Swapping residues in a minibinder against serine acetyltransferase

The target is a bacterial serine acetyltransferase: MTMLKSIQNDLTRHIGQNRSFTKYLKAYFSIPGFRYMFWFRTTKTFAKKKKHLPLFVYCRLRLRHYSYKYGIDITYSTEIGEGFYIGHFSTIIISPRAIIRKNVNISQGVTIGMASRGSKKGAAIIGESVYIGPGAKIVGKVVIGNNVAIGANAVVTKDIPDNAVAVGIPAKIISYKGSSGYILNKV

The starting binder is: SEEKEEFLRRVFSDPELFSEEFRSGALPPELFDSVPPEEMRKRLEKVDLEKYSGPALMYALFLLAYYSN

Computed backbone of the complex, before any changes:
């Protein structure tokens, strides 16, 4: 049996470690971001197994349903590390070419988009423990370091080094205090 | 507790809660028992996910995710 351990780590990011099966089910029914990730992880788990084709189709249809219901457009093949946190739903778009490492936070209105031409052609690589504020836009092949905080509605088109706090349009580094305090229940 | 287990059985058997979803089959009743994690893992090893869909499959997936190592 392919392990579904990533769902436990996503759950931890949303409600912490001290939980029961009942709290887990309540999270599924009450937290759209976690519900979406449940189907993202199950779809990805069954995507490569021909023994599991009916399961894959079922999970894929469930994922598509919540993609439309919640306005979250993330292809199941996208590489997303452990403990992915979606604070609020709607108008979330992540290019399948993006790479997202562990303990990343996103929320409503976040775009991680592809650039089709120029020196930054491609999509972002997002480091560990990155906070991405609501409405932030990260466009093109940029490297976002570890422990970075990106302010609400910031537009990021250049690399951001480890521990930076970046805000504004275009995003500018305003400190190196990192994402401490934003990234809860790390896994 | 037995009250929480009965609540979960009602939730996952309620067609109104899953009216948007597939409904077919029922899981073995022993998967709704309150048992130690290792015993539940043994029971889950016997589950053939291909036999189920809708709420039954969802509950099986919840259990597998919750008890996975």
């Amino acid at each position: 049996m392919t392990m579904l351990k990533s769902i436990q780590n996503d759950l931890t990011r949303h409600i912490g470690q001290n939980r029961s099966f009942t709290k887990y089910l309540k999270a599924y029914f009450s937290i759209p971001g976690f519900r979406y990730m449940f189907w993202f992880r199950t779809t990805k788990t069954f995507a490569k197994k021909k023994k599991h084709l009916p399961l894959f189709v079922y999970c894929r249809l469930r994922l598509r349903h919540y993609s439309y219901k919640y306005g979250i457009d993330i292809t199941y093949s996208t590489e997303i590390g452990e403990g992915f946190y979606i604070g609020h739903f709607s108008t979330i778009i992540i290019s399948p070419r993006a790479i997202i490492r562990k303990n990343v936070n996103i929320s409503q209105g976040v775009t991680i988009g592809m650039a089709s031409r120029g020196s930054k052609k491609g999509a972002a690589i997002i480091g560990e423990s990155v906070y991405i504020g609501p409405g932030a836009k990260i466009v093109g092949k940029v490297v976002i370091g570890n422990n970075v905080a990106i302010g609400a509605n910031a537009v990021v088109t250049k690399d951001i080094p480890d521990n930076a706090v970046a805000v504004g349009i275009p995003a500018k580094i305003i400190s190196y205090k990192g994402s401490s305090g934003y990234i809860l229940n790390k896994v | 507790s037995e009250e929480k287990e009965e609540f979960l059985r009602r939730v996952f058997s309620d067609p109104e809660l899953f009216s948007e979803e597939f409904r077919s089959g029922a899981l073995p009743p022993e998967l709704f028992d309150s048992v130690p994690p290792e015993e539940m893992r043994k029971r889950l090893e016997k589950v053939d996910l291909e036999k189920y869909s809708g709420p039954a499959l969802m509950y099986a997936l919840f259990l597998l995710a919750y008890y996975s190592n």

All structures and effects described here are computed predictions, and real binding may differ.

1. The first mutant swaps L to I at position 8, E to D at 50 and Y to F at 59. Binder L8 rests on target L25, E50 grazes target K51 and H52, and Y59 lies against target F21. How would you rate these swaps? Result: Neutral for predicted binding, most likely. All are chemically mild, but the mutant has no reliable pose to interpret. The starting binder remains the working design.

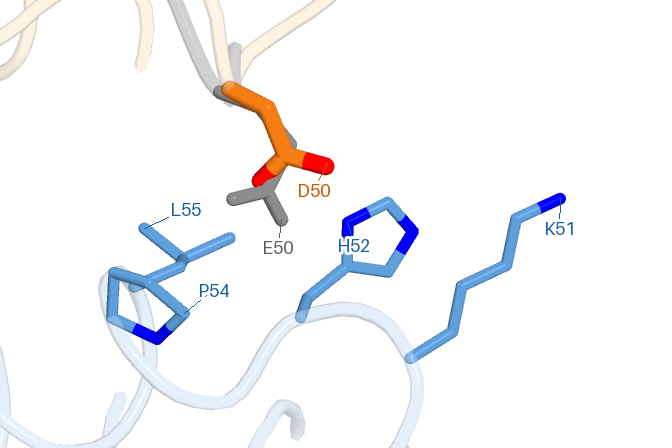
E to D at binder position 50 near target K51, H52 and L55, with the old side chain gray, the new one orange and target residues blue. Here and below, any dashes link polar atoms that lie close in one sampled model; some don't hold up in repeat predictions, and the text doesn't count them.

2. Take E to K at position 50, L to I at 57 and F to Y at 62. Binder E50 is peripheral, L57 meets target L55 and Y58, and F62 nestles among target F21, Y24, L25, Y28 and F38. How does binding change? Result: It is predicted to erode. The pose is uncertain, though a hydroxyl may suit that greasy pocket poorly.

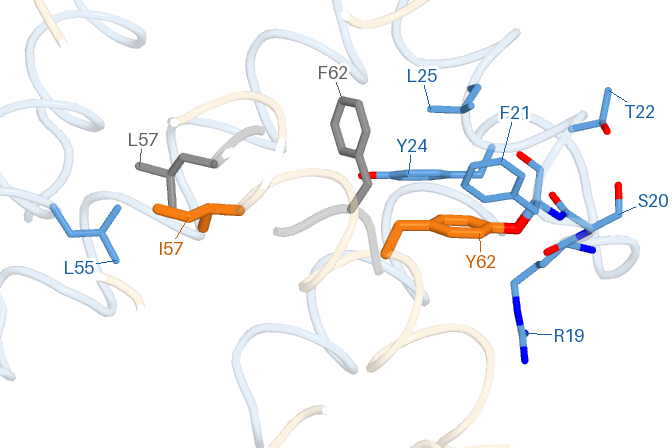
F to Y at 62 and L to I at 57, with target F21, Y24, L25 and L55.

3. Consider F to E at position 18, Y to S at 59 and F to S at 62. Binder F18 has no lasting target contact, while Y59 and F62 both touch target F21. Which way does affinity move? Result: Downward; predicted affinity drops. No dependable pose emerges, and serines probably cannot cover the surface that two rings did.

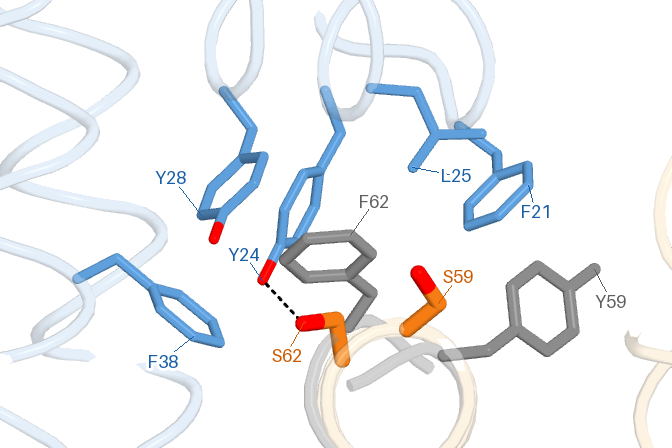
F to S at 62 and Y to S at 59, with target F21, Y24, L25, Y28 and F38.

4. This mutant swaps M to Y at position 58, where the methionine contacts target Y28, W39 and R62. Is it true that it binds about as well as the working design? Result: False; it is predicted to bind far better and becomes the working design. The new ring packs against target W39 and Y58 and hydrogen bonds to the latter. The pose shifts: binder P29 gains target F21, T22 and L25, while binder L8 leaves target L25 and binder A65 leaves target I7 and Q8. The gain may reflect this reseating as much as the ring itself.

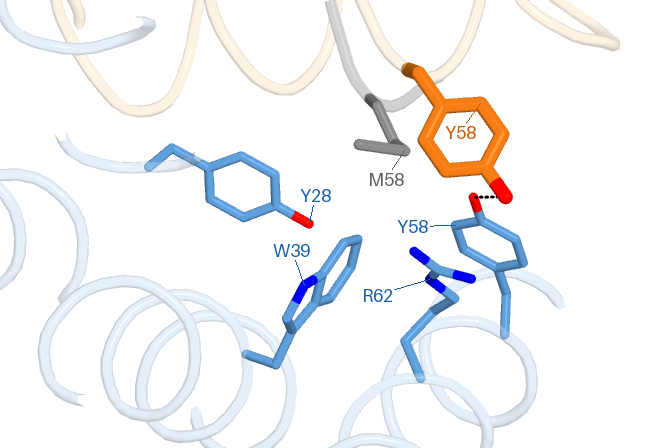
M to Y at 58, with target Y28, W39, Y58 and R62.

5. Try S to A at position 19, L to E at 64 and Y to F at 66. Binder S19 makes no steady contact, and L64 brushes target L4. Binder Y66 lies against target L11, S20, F21 and Y24 and hydrogen bonds to the S20 backbone. Would you keep this mutant? Result: Drop it; predicted binding suffers. Binder F66 gains target R19 but loses L11 and the S20 bond, and binder D33 now packs on target F21. The losses at 66 may matter, but the swaps are not separated here.

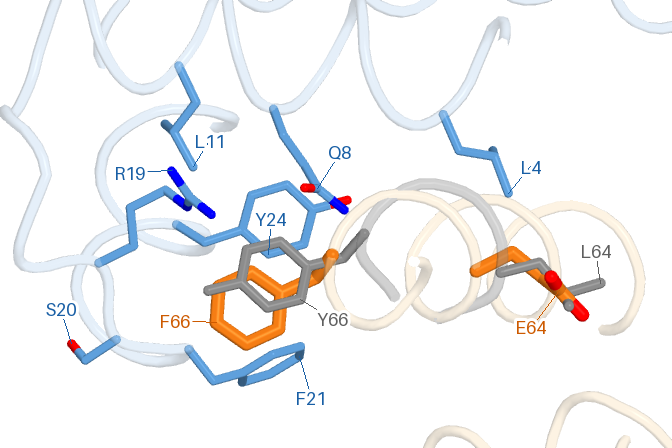
Y to F at 66 and L to E at 64, with target L4, Q8, L11, R19, S20, F21 and Y24.

6. Binder D33 hydrogen bonds to the backbone of target F21 and T22 and to the T22 side chain. How would you rate D to Q at position 33? Result: Very harmful to predicted binding, most likely. No trustworthy pose remains. A short, negative aspartate suits the backbone amides at the start of a helix, and longer, neutral glutamine probably cannot replace it.

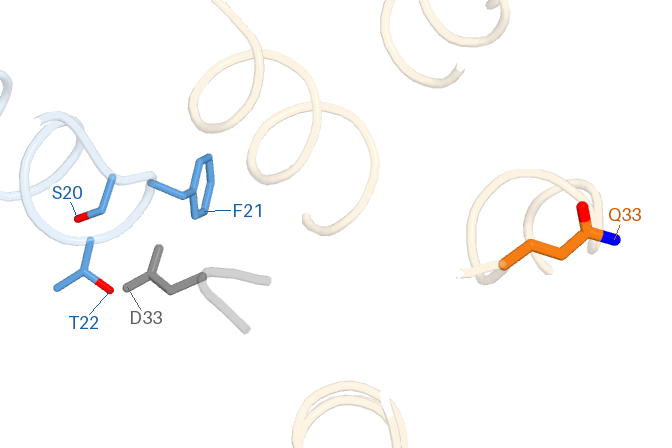
D to Q at 33, overlaid on the earlier pose, with target S20, F21 and T22.

7. Combine L to E at position 64, Y to F at 66 and N to Q at 69. Binder L64 skims target L4, Y66 bonds to the target S20 backbone, and N69 lightly touches target T2 and K5. What happens to binding? Result: It erodes sharply in the prediction. Without a settled pose, the contacts offer no explanation.

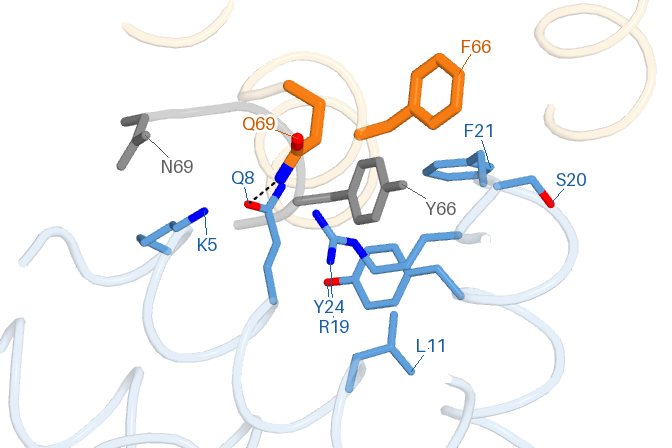
Y to F at 66 and N to Q at 69, with target K5, Q8, R19, S20, F21 and Y24.

8. Take Y to E at position 58, F to A at 62 and S to E at 68. Binder Y58 meets target W39 and Y58, F62 fills the aromatic pocket, and S68 touches target L4. Which way does affinity shift? Result: Steeply downward, by prediction. The pose is unresolved, but shrinking the pocket residue and placing charges beside nonpolar groups could both cost binding.

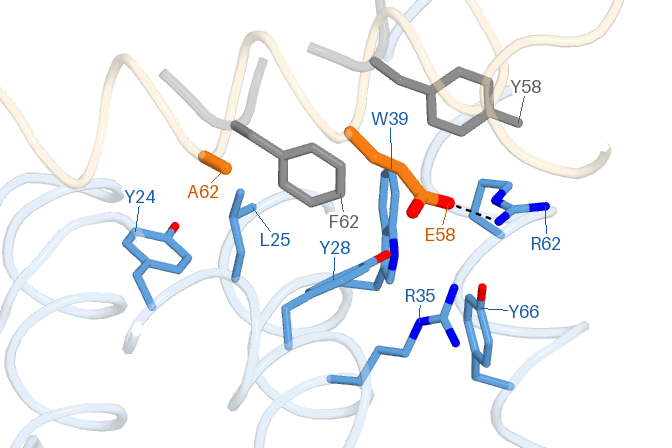
Y to E at 58 and F to A at 62, with target Y24, L25, Y28, W39 and R62.

9. Swapping only Y to F at position 66 removes the hydroxyl that bonds to the target S20 backbone. Is it true that this mutant and the working design bind about equally? Result: False; the mutant is predicted to bind far worse. It has no reliable pose. The hydroxyl may help in this setting, although mutant 5 stays docked without it.

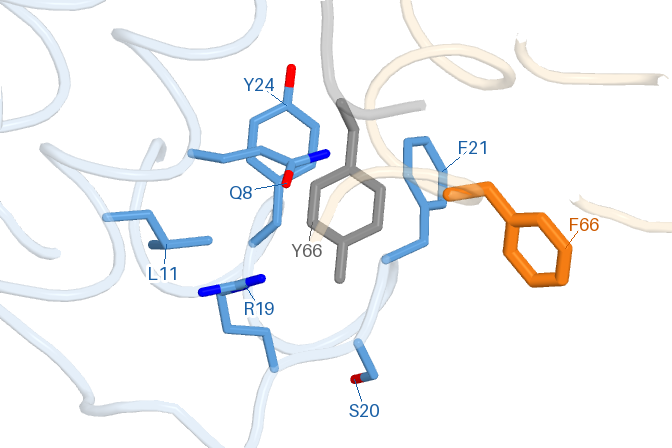
Y to F at 66, overlaid on the earlier pose, with target Q8, L11, R19, S20, F21 and Y24.

10. Consider P to D at position 36, F to A at 62 and N to Q at 69. Binder P36 has no regular target contact, F62 sits among the target's rings, and N69 grazes target T2 and K5. Keep or drop? Result: Drop it; predicted binding suffers greatly. The placement is uncertain, and an emptied pocket at 62 is a plausible but unisolated cause.

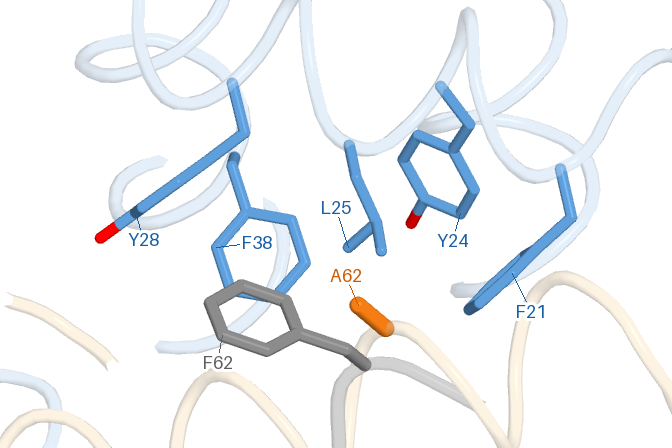
F to A at 62, with target F21, Y24, L25, Y28 and F38.

11. Try F to E at position 62, L to Y at 63 and Y to Q at 66. All three original residues lie on the binder's final helix and touch target F21. How would you rate the set? Result: Very harmful, the prediction suggests. No firm pose appears. Trading two rings for polar chains probably strips away hydrophobic packing.

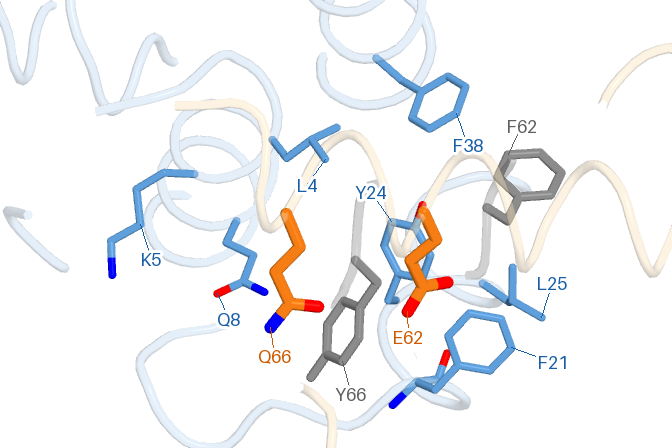
F to E at 62 and Y to Q at 66, overlaid on the earlier pose, with target Q8, F21, Y24, L25 and F38.

12. Take D to G at position 33, Y to F at 59 and N to Q at 69. Binder D33 bonds to target F21 and T22, Y59 rests on target F21, and N69 sits at the rim. How does binding respond? Result: It is expected to erode severely. The pose is unclear, but glycine cannot supply aspartate's side-chain bonds, which fits mutant 6.

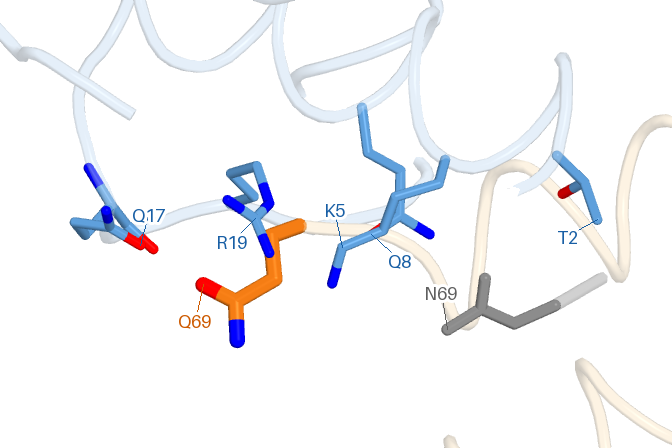
N to Q at 69, overlaid on the earlier pose, with target T2, K5, Q8, Q17 and R19.

13. Binder L64 only brushes target L4. Where does L to E at position 64, by itself, send affinity? Result: Far downward, as modelled. No credible pose is found, and so faint a contact does not explain the loss.

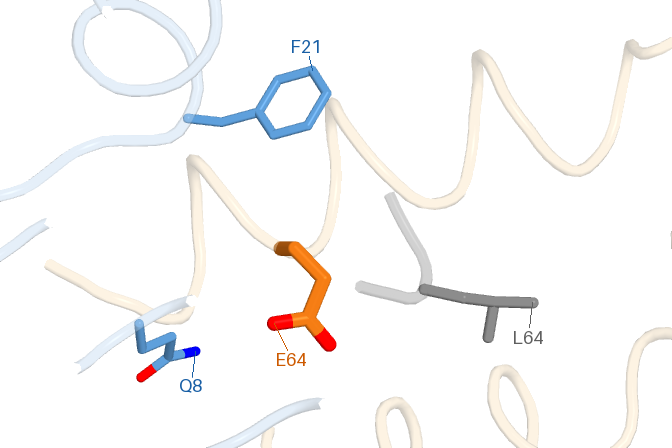
L to E at 64, overlaid on the earlier pose, with target Q8 and F21.

14. Combine Y to M at position 58, L to E at 64 and Y to F at 66. Binder Y58 bonds to target Y58, L64 skims target L4, and Y66 bonds to the target S20 backbone. Is it true that binding stays about equal? Result: False; the mutant is predicted to bind better and becomes the working design. Binder M58 touches target W39, and E64 has no steady contact. Binder F66 loses the S20 bond but spans target L11, R19, S20, F21 and Y24, while the backbone of binder S68 gains a bond to target Q8. The swaps at 64 and 66 each hurt with tyrosine at 58, so their effects seem to depend on that position, for reasons the contacts leave unclear.

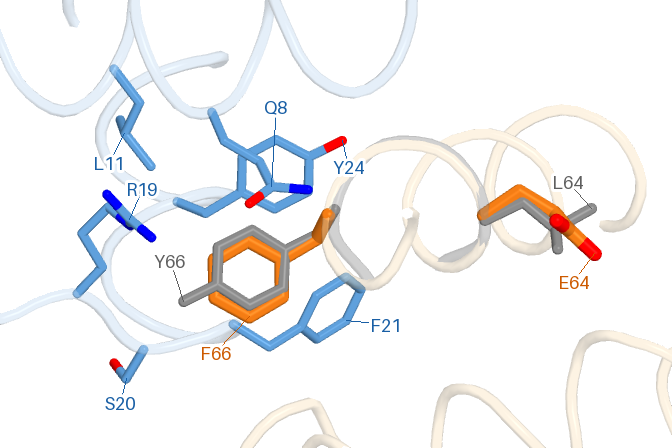
Y to F at 66 and L to E at 64, with target Q8, L11, R19, S20, F21 and Y24.

15. Binder Y67 lies against target F21. Would you keep Y to R at position 67? Result: Drop it; predicted binding suffers badly. The pose is no longer dependable. A flexible, charged arginine probably covers F21 less well than a ring does.

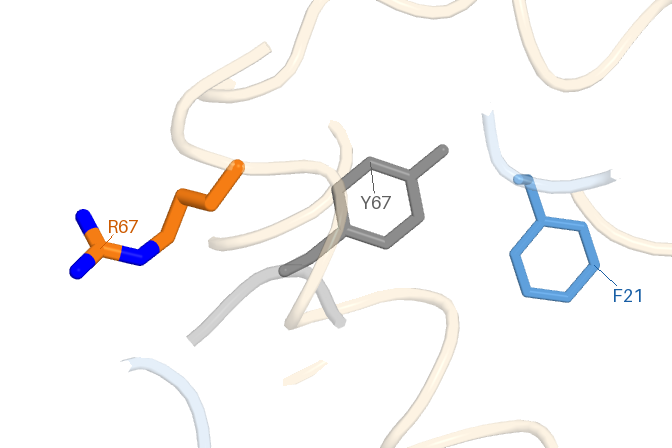
Y to R at 67, with target F21.

16. Consider L to M at position 49, F to N at 66 and N to Y at 69. Binder L49 touches target L55, F66 spans the patch around target F21 and Y24, and N69 grazes target K5. How would you rate these swaps? Result: Very harmful to predicted binding, most likely. No convincing pose forms. Losing the ring at 66 is a reasonable suspect, though the other swaps may contribute.

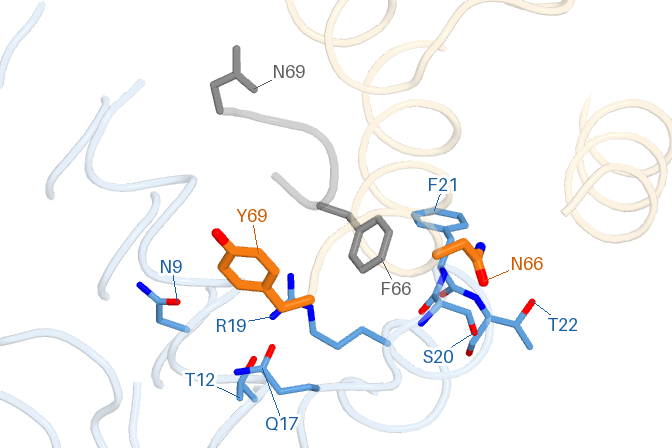
F to N at 66 and N to Y at 69, overlaid on the earlier pose, with target R19, S20, F21 and T22.

The best design is mutant 14, which is predicted to bind far better than the start. With methionine restored at 58, it differs only by L to E at 64 and Y to F at 66: SEEKEEFLRRVFSDPELFSEEFRSGALPPELFDSVPPEEMRKRLEKVDLEKYSGPALMYALFLEAFYSN

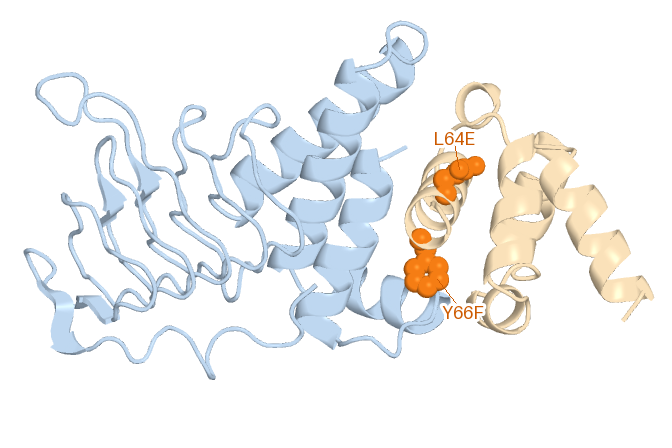
The final complex, with the target pale blue, the binder pale orange and side chains that differ from the start as orange spheres.

The predictions favor a binder that surrounds target F21 with rings and nonpolar side chains, here binder P29, F32, Y59, F62, L63, F66 and Y67. Binder F62 also reaches into the pocket of target Y24, L25, Y28 and F38, and every mutant replacing it fares worse, though always alongside other swaps. Binder L49, L57, M58 and L61 extend the hydrophobic contact toward target W39, F46 and L55. Among polar contacts, the predictions favor aspartate at binder 33 against target F21 and T22, and the final design also bonds to target Q8 through the backbone of binder 66 and 68.

They disfavor small or polar replacements for the rings at 62 and 66, arginine at 67, and loss of the aspartate at 33. Binder positions 58, 64 and 66 are best judged together: tyrosine at 58 is favored with L64 and Y66, while E64 and F66 are favored as a pair with methionine at 58.